Interviewer: How does a binder cover a patch where greasy side chains lie among charged ones, without stranding a charge? Our target is a bacterial protein annotated as a Tat (twin-arginine translocation) pathway signal sequence: MSLPSQTPVSPETPTLPRRLLLRMAAAAGSVTAAVLAGCGFSGRPAARSEADMAFRRVAARHLYNRYNNRIYRGMLPPMLYAVGTLEVNLAANGQVRSVRWMRGPTHVPEVMREIETMVRSAAPFPSPGGRGGRYVDTWLWDRSGRFQLDSLTEGQLRA

The starting nanobody, numbered sequentially along its chain, is: EVQLLESGGGLVQPGGSLRLSCAASGRTFSIRFMAWFRQAPGKERELVSEIILNRLVAYADSVKGRFTISRDNSKNTLYLQMNSLKPEDTAVYYCNAMRLLSDDLYDYWGQGTLVTVSS

Predicted starting complex, target first:
């Protein structure tokens, strides 16, 4: 019975020279994992949530400043022409990596295209920091072609 | 979580009317957006109507003037009044609610209610 399916691969040689670094890397790996967890995921949900909400308002105000003549002033009419929720993926330098409709007004594809163009043409955005970030907002689009952003409408919708 | 239950579908003749209801239960306090979608056989699901903040409404062009969306917050219930129904309105109608918390959008869907418009 010779079924020696354990043909040994010979990975013998590569790991030796960096034994000290590998032991430090194991401890550094723990430190690296702790740093990643500490920086990215153990950031308190409330603190991260406040920072994310603050950036949403910054990004939305950037759009309002860029398209000031396109803002619908005051209380929107009850019937909107289009409503859509758009995710903008931003690089750390504020360039637009991608846009994705989480919910698009597909019955008016021309409005979708116009909003996408407006967002891309507003690049660079203020920096979201880190490795980049997401900006999610809902566009409330009037028939006039003027709009409001949901993140900034709270005071504008109520007298 | 949020649970949505549609009712009111059925068979109706062209020109007829139906009223769909969607009862919402669970953690409903932060729902900002509710909507009706429909999916006809062999077609992609499409938005029919939506309501935001109980005030702002939007309609697909194909239903504008015939359908009316409304919401009763005291009952956590969304309605769709469908008048002047046409065979092309035949579809499964789905209730949708969206909750935007922090940096995430949460979508909730009902199981759907069938509307058949046929002579």
């Amino acid at each position: 019975m010779s079924l020696p399916s354990q043909t040994p691969v010979s990975p013998e040689t590569p790991t030796l020279p960096r034994r000290l670094l590998l032991r430090m890397a194991a401890a550094a790996g723990s430190v690296t994992a702790a740093v990643l967890a500490g920086c990215g995921f153990s950031g308190r949900p409330a603190a991260r949530s406040e920072a994310d909400m603050a950036f949403r308002r910054v990004a939305a105000r950037h759009l309002y400043n860029r398209y000031n003549n396109r803002i619908y002033r005051g209380m929107l009419p009850p019937m909107l022409y289009a409503v859509g929720t758009l995710e903008v993926n931003l690089a750390a330098n504020g360039q637009v990596r991608s846009v994705r409709w989480m919910r698009g007004p597909t019955h008016v594809p021309e409005v979708m295209r116009e909003i996408e163009t407006m967002v891309r043409s507003a690049a660079p955005f203020p920096s979201p920091g880190g490795r980049g970030g997401r900006y999610v907002d809902t566009w409330l689009w009037d028939r006039s072609g003027r709009f409001q952003l949901d993140s900034l409408t709270e005071g504008q919708l109520r007298a | 979580e949020v649970q949505l239950l549609e009712s009111g579908g059925g068979l109706v003749q062209p020109g007829g009317s139906l009223r769909l209801s969607c009862a919402a239960s669970g953690r409903t306090f932060s729902i900002r957006f509710m909507a009706w979608f429909r999916q006809a056989p062999g077609k992609e699901r499409e938005l029919v109507s939506e309501i935001i903040l109980n005030r702002l409404v939007a309609y697909a062009d194909s239903v504008k003037g015939r359908f009316t969306i409304s919401r009763d917050n005291s009952k956590n219930t969304l309605y769709l009044q469908m008048n002047s129904l046409k065979p092309e309105d035949t579809a499964v109608y789905y209730c949708n609610a969206m909750r935007l918390l922090s940096d995430d959008l949460y979508d909730y869907w009902g199981q759907g209610t069938l509307v058949t418009v046929s002579s």

Designer: It needs nonpolar cover for the former and polar partners for the latter. The binder's CDR2 starts against the target's P78–L80 loop and V83, while CDR3 reaches the target's M102, R103 and R134. All structures and binding outcomes here are computed predictions, with no measurements behind them.

Interviewer: Compare F33->L/L56->W/Y59->T with the starting design, our running best. Which should bind more tightly?

Designer: The starting design is predicted to. Binder F33 rests on target T138, L56 on target L76 and L80, and Y59 on target M79, with a hydrogen bond to H107. The variant has no reliable pose. Lost aromatic packing or a crowding tryptophan could each be responsible.

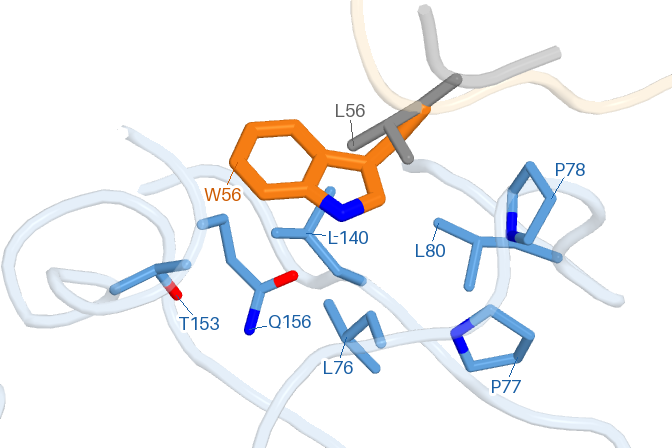
L56->W near target L76, L80 and L140, with the old side chain gray, the new one orange and target residues blue. Dashes in these pictures mark polar contacts in a single prediction; the text counts only contacts that most of the models share.

Interviewer: Is L53->A/L56->G expected to enhance or reduce affinity?

Designer: It is expected to reduce it. In CDR2, L53 touches target L157, and L56 covers target L76 and L80. Trimming both plausibly removes hydrophobic contact, though the variant's placement is uncertain.

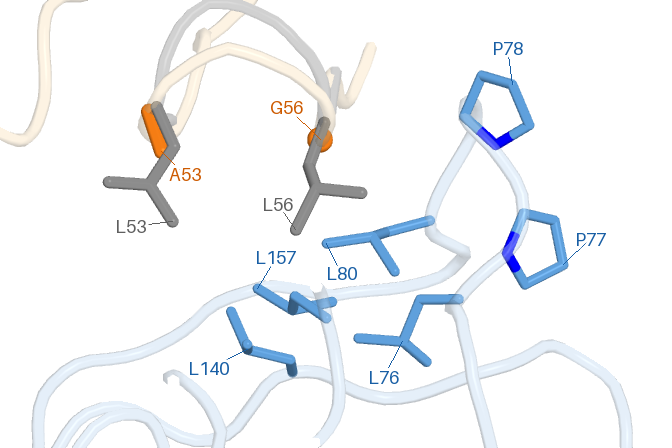
L53->A/L56->G laid onto the earlier pose, near target L76, L80 and L157.

Interviewer: Does E50->D/L100->F/D103->T improve, impair or maintain binding?

Designer: It likely impairs it. Binder E50 forms a salt bridge with target R103, which a shorter aspartate might struggle to reach. In CDR3, L100 grazes target R56, and D103 hydrogen-bonds to target R134 through the backbone. Without a dependable new pose, I can't single out a swap.

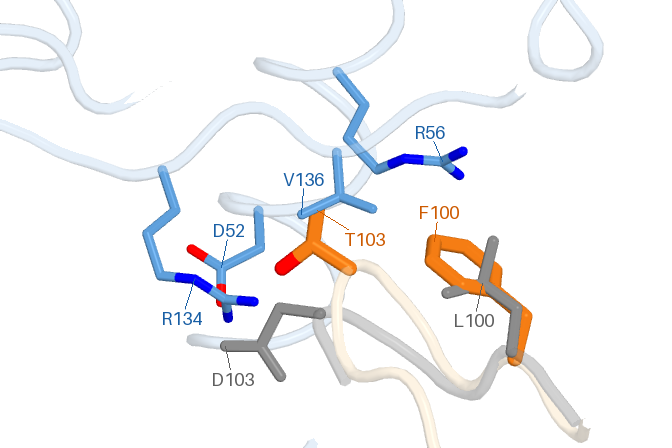
L100->F and D103->T laid onto the earlier pose, near target D52, R56 and R134.

Interviewer: Does E50->R alone improve on the running best?

Designer: No, predicted binding declines. The binder's glutamate lies against target V83 and pairs with R103. An arginine would put positive charge beside positive charge, so I suspect repulsion, although the variant's geometry is unresolved.

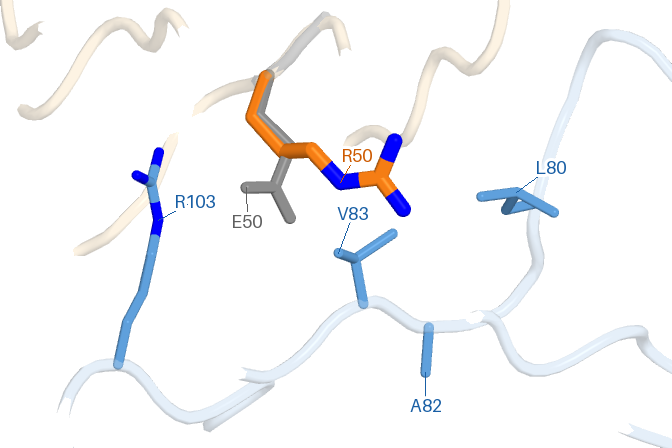
E50->R laid onto the earlier pose, near target V83 and R103.

Interviewer: Could E50->F/R55->Q/V57->F give a tighter hold?

Designer: No, the predicted hold stays similar. That is despite removing E50's salt bridge and changing R55 and V57, which touch target M75 and M79 respectively. No clear pose emerges to explain it, but that bridge seems dispensable in some combinations. The running best stays.

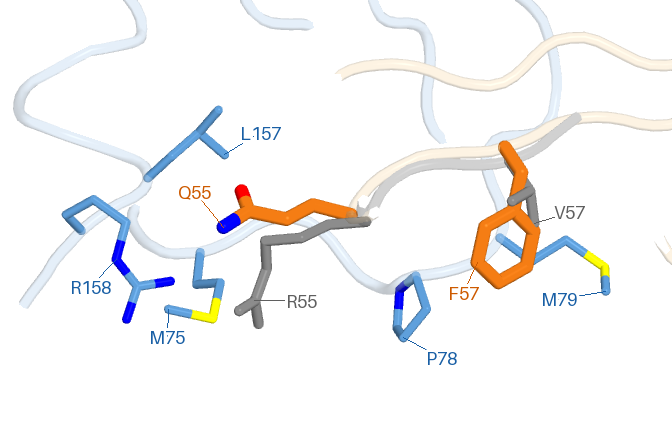
R55->Q and V57->F laid onto the earlier pose, near target M75, P78 and M79.

Interviewer: Which binds more tightly, F29->G/R32->K or the running best?

Designer: The variant, by prediction, so both CDR1 swaps carry forward. Position 29 has no steady target contact before or after. K32 keeps the arginine's salt bridge to target D150, though it sits near the like-charged target R56. The pose shifts, bringing binder F33 onto target V83 and R103, while Y59 loses its bond to H107. The new packing may be the benefit, but neither swap is isolated.

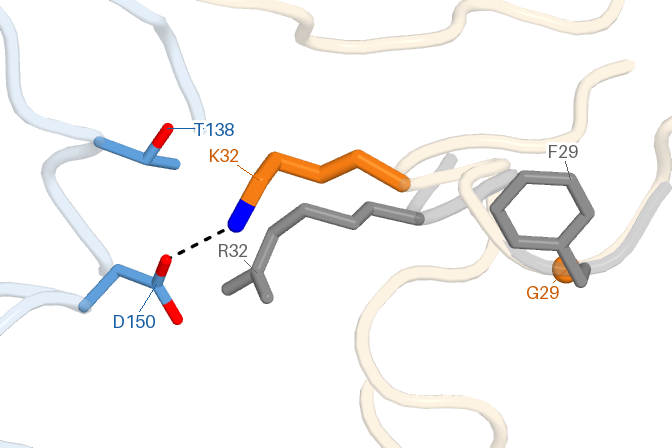
F29->G/R32->K, with the old binder laid onto the new pose, near target T138 and D150.

Interviewer: Should V57->T enhance or reduce affinity?

Designer: It is expected to do neither, so it isn't kept. Both residues make backbone-to-backbone hydrogen bonds with target P78 and L80. Threonine gives up valine's packing on M79 and adds a hydrogen bond to the P78 backbone, apparently an even trade.

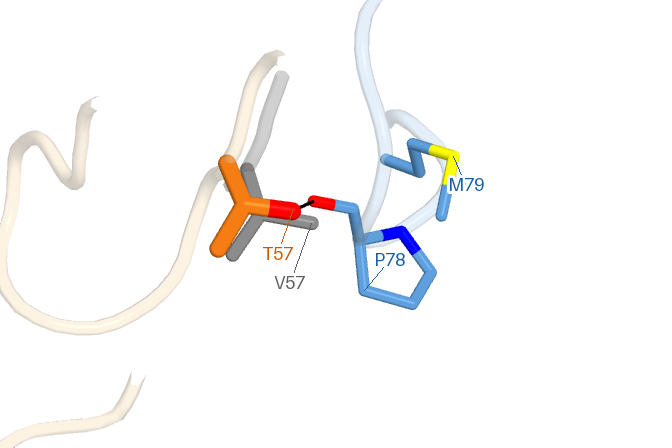
V57->T beside target P78 and M79.

Interviewer: What is your estimate for N54->G/D103->G?

Designer: It likely impairs binding severely. Binder N54 has no lasting target contact, whereas D103 packs on target V136 and bonds to R134 through the backbone. Glycines could loosen both loops and forfeit that packing, but the variant can't be placed with confidence.

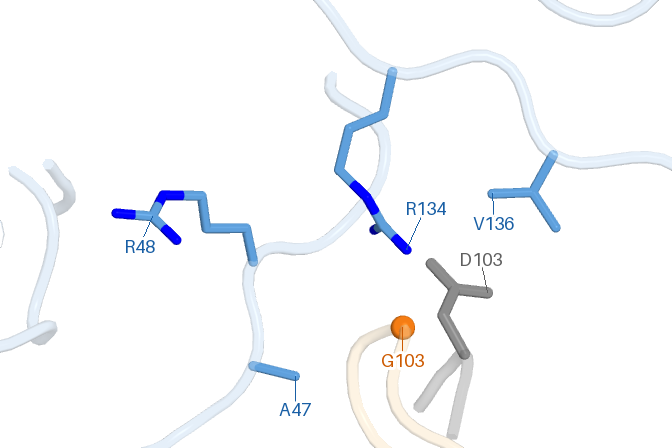
D103->G near target R134 and V136.

Interviewer: Does binding improve with V57->T/D103->G/D107->E?

Designer: No, it is predicted to decline sharply, with no trustworthy pose. V57->T is neutral alone, and binder D107 has no steady partner. Suspicion falls on D103->G, shared with the previous trial and again removing the side chain against target V136, though it is never tested alone.

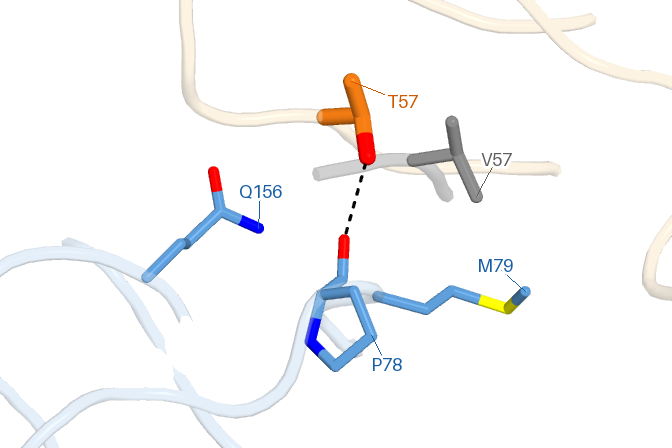
V57->T near target P78, M79 and Q156.

Interviewer: Could L56->G by itself tighten the hold?

Designer: No, the modelled hold is looser. In the running best, L56 nestles among target L76, P78, L80 and L140. The variant's pose is doubtful, but glycine presumably leaves that hydrophobic patch uncovered, with nothing to compensate.

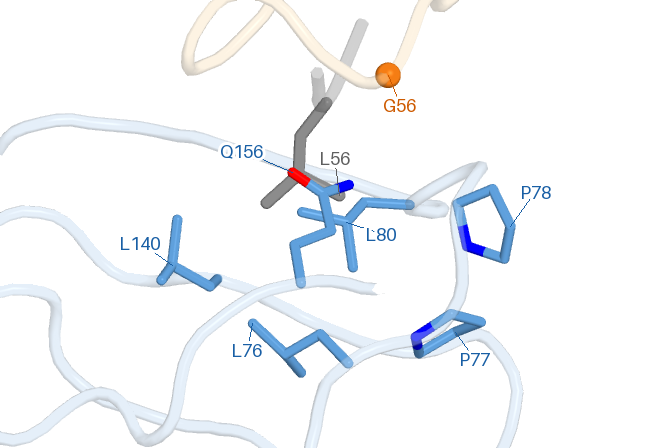
L56->G near target L76, P78, L80 and L140.

Interviewer: How does F33->M/L105->N/D107->S compare with the running best?

Designer: The running best is predicted to bind far more tightly. Binder F33 lies on target V83 and R103, L105 lies on target T85 and M102, and D107 has no regular contact. Losing the ring and making the leucine polar could both spoil packing, though no firm pose confirms it.

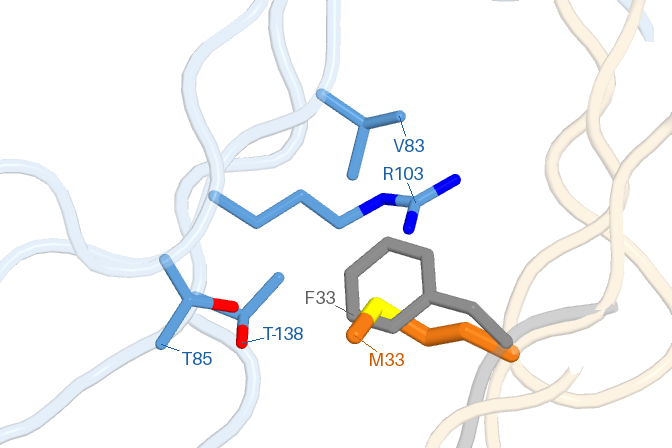
F33->M laid onto the earlier pose, near target V83, T85 and R103.

Interviewer: Is L56->G/V57->T/A58->V expected to be enhancing or reducing?

Designer: Strongly enhancing in the prediction, and it becomes the running best. G56 only brushes target P78 and Q156, while T57 keeps the backbone pairing and adds its bond to P78. Where A58 merely skims target L80, V58 packs against L80, A82, V83 and H107.

The pose shifts too. Binder K32 gains target T138, framework L47 gains target H107, and R55 leaves target M75 and L76 for a salt bridge with D150. Binder E50 loses its packing on V83.

Interviewer: How does that square with the single swaps?

Designer: Alone, L56->G is unfavorable and V57->T neutral. I infer that valine supplies a new hydrophobic anchor, and glycine may let the loop settle around it. But A58->V is never tried alone, so the credit belongs to the combination.

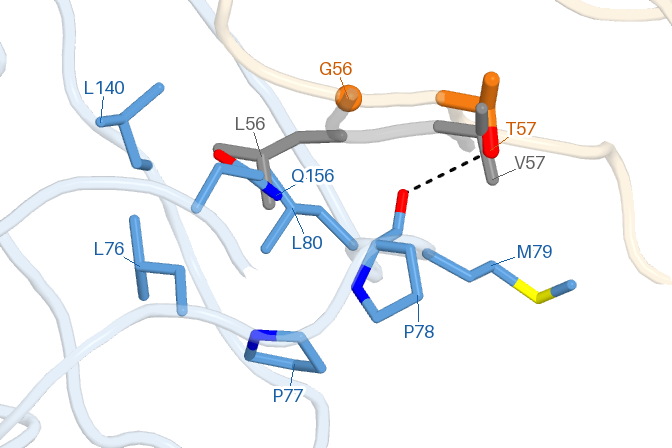
L56->G and V57->T near target P78, M79, L80 and Q156.

Interviewer: Would R55->E/T57->Y/D103->Y improve, impair or maintain binding?

Designer: It likely impairs it greatly. E55 turns the salt bridge with target D150 into a meeting of like charges and loses packing on L140. Y57 keeps the backbone pairing but lacks threonine's extra bond. Y103 retains the contacts with target R134 and V136 and adds packing on D52, yet in the shifted pose binder D104 loses its bridge to R134, and K32 leaves T138. The broken charge pairs are plausible causes.

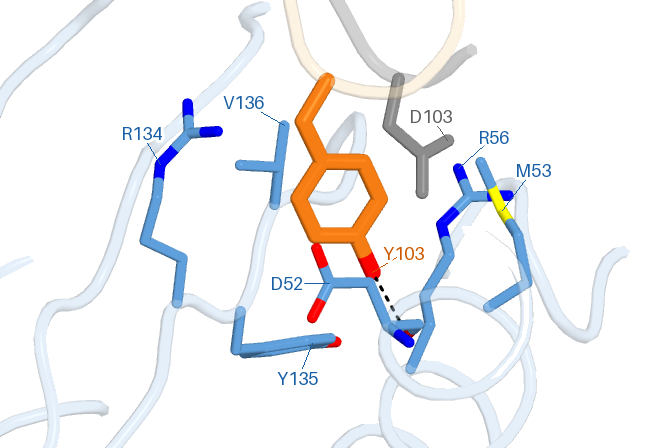
D103->Y, with the old binder laid onto the new pose, near target D52, R134 and V136.

Interviewer: Does D107->E improve on the running best?

Designer: Yes, predicted binding improves, and the swap is kept. The binder's aspartate has no steady contact, while the longer glutamate just reaches target R103 as the pose shifts. Charge attraction may help, but so faint a contact doesn't fully explain the gain.

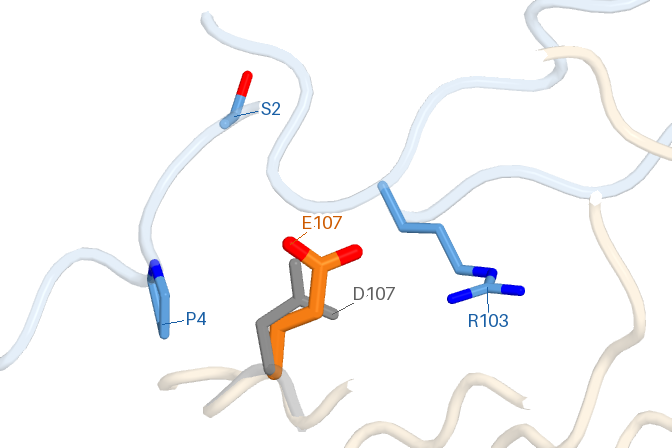
D107->E, with the old binder laid onto the new pose, near target R103.

Interviewer: Could L101->V/S102->L give a tighter hold?

Designer: No, the computed hold is similar, so neither is kept. Binder position 101 makes no steady contact either way. The pose shifts, and position 102 trades a glancing touch on target R134 for one on S49. Hydrophobic bulk probably gains little without a surface to bury it against.

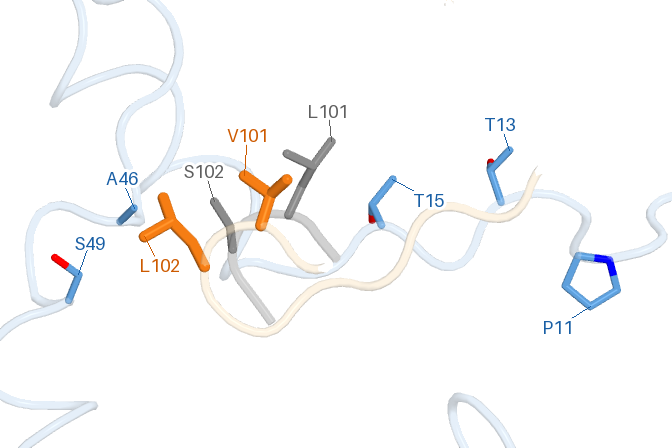
L101->V/S102->L near target A46 and S49.

Interviewer: Which design is best overall?

Designer: The one carrying F29->G/R32->K/L56->G/V57->T/A58->V/D107->E, with a confidently modelled interface and far better predicted binding than the start: EVQLLESGGGLVQPGGSLRLSCAASGRTGSIKFMAWFRQAPGKERELVSEIILNRGTVYADSVKGRFTISRDNSKNTLYLQMNSLKPEDTAVYYCNAMRLLSDDLYEYWGQGTLVTVSS

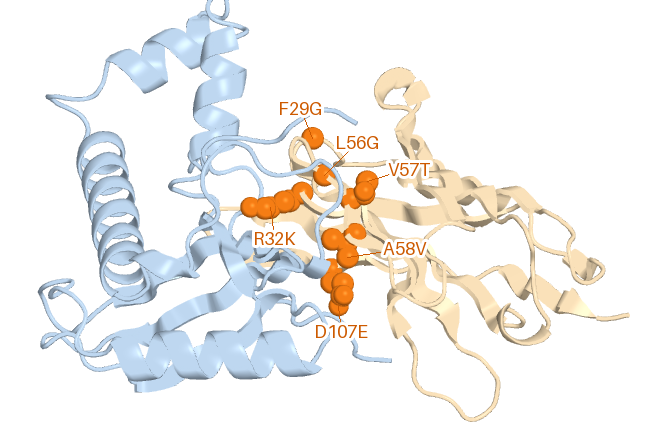
The whole final complex, with the target pale blue, the binder pale orange and side chains that differ from the start as orange spheres.

Interviewer: So what does this target want from a binder?

Designer: The predictions favor CDR2 backbone pairing with target P78 and L80 at position 57, where valine or threonine serves. They favor nonpolar packing around it: binder V58 on target L80, V83 and H107, F33 and I52 on V83, and Y59 on M79. In CDR3, M98 covers target R103, and L105 covers T85 and M102.

They also favor matched charges. Binder K32 and R55 pair with target D150. Among the binder's acids, E50 pairs with target R103, D61 with R143, D103 with R56 and D104 with R134, and glutamate is preferred to aspartate at 107.

They argue against arginine at 50, and against glycine at 56 without the accompanying swaps at 57 and 58. An acid at 55 and replacements for F33, D103 or L105 also look risky, though that evidence comes only from combined swaps.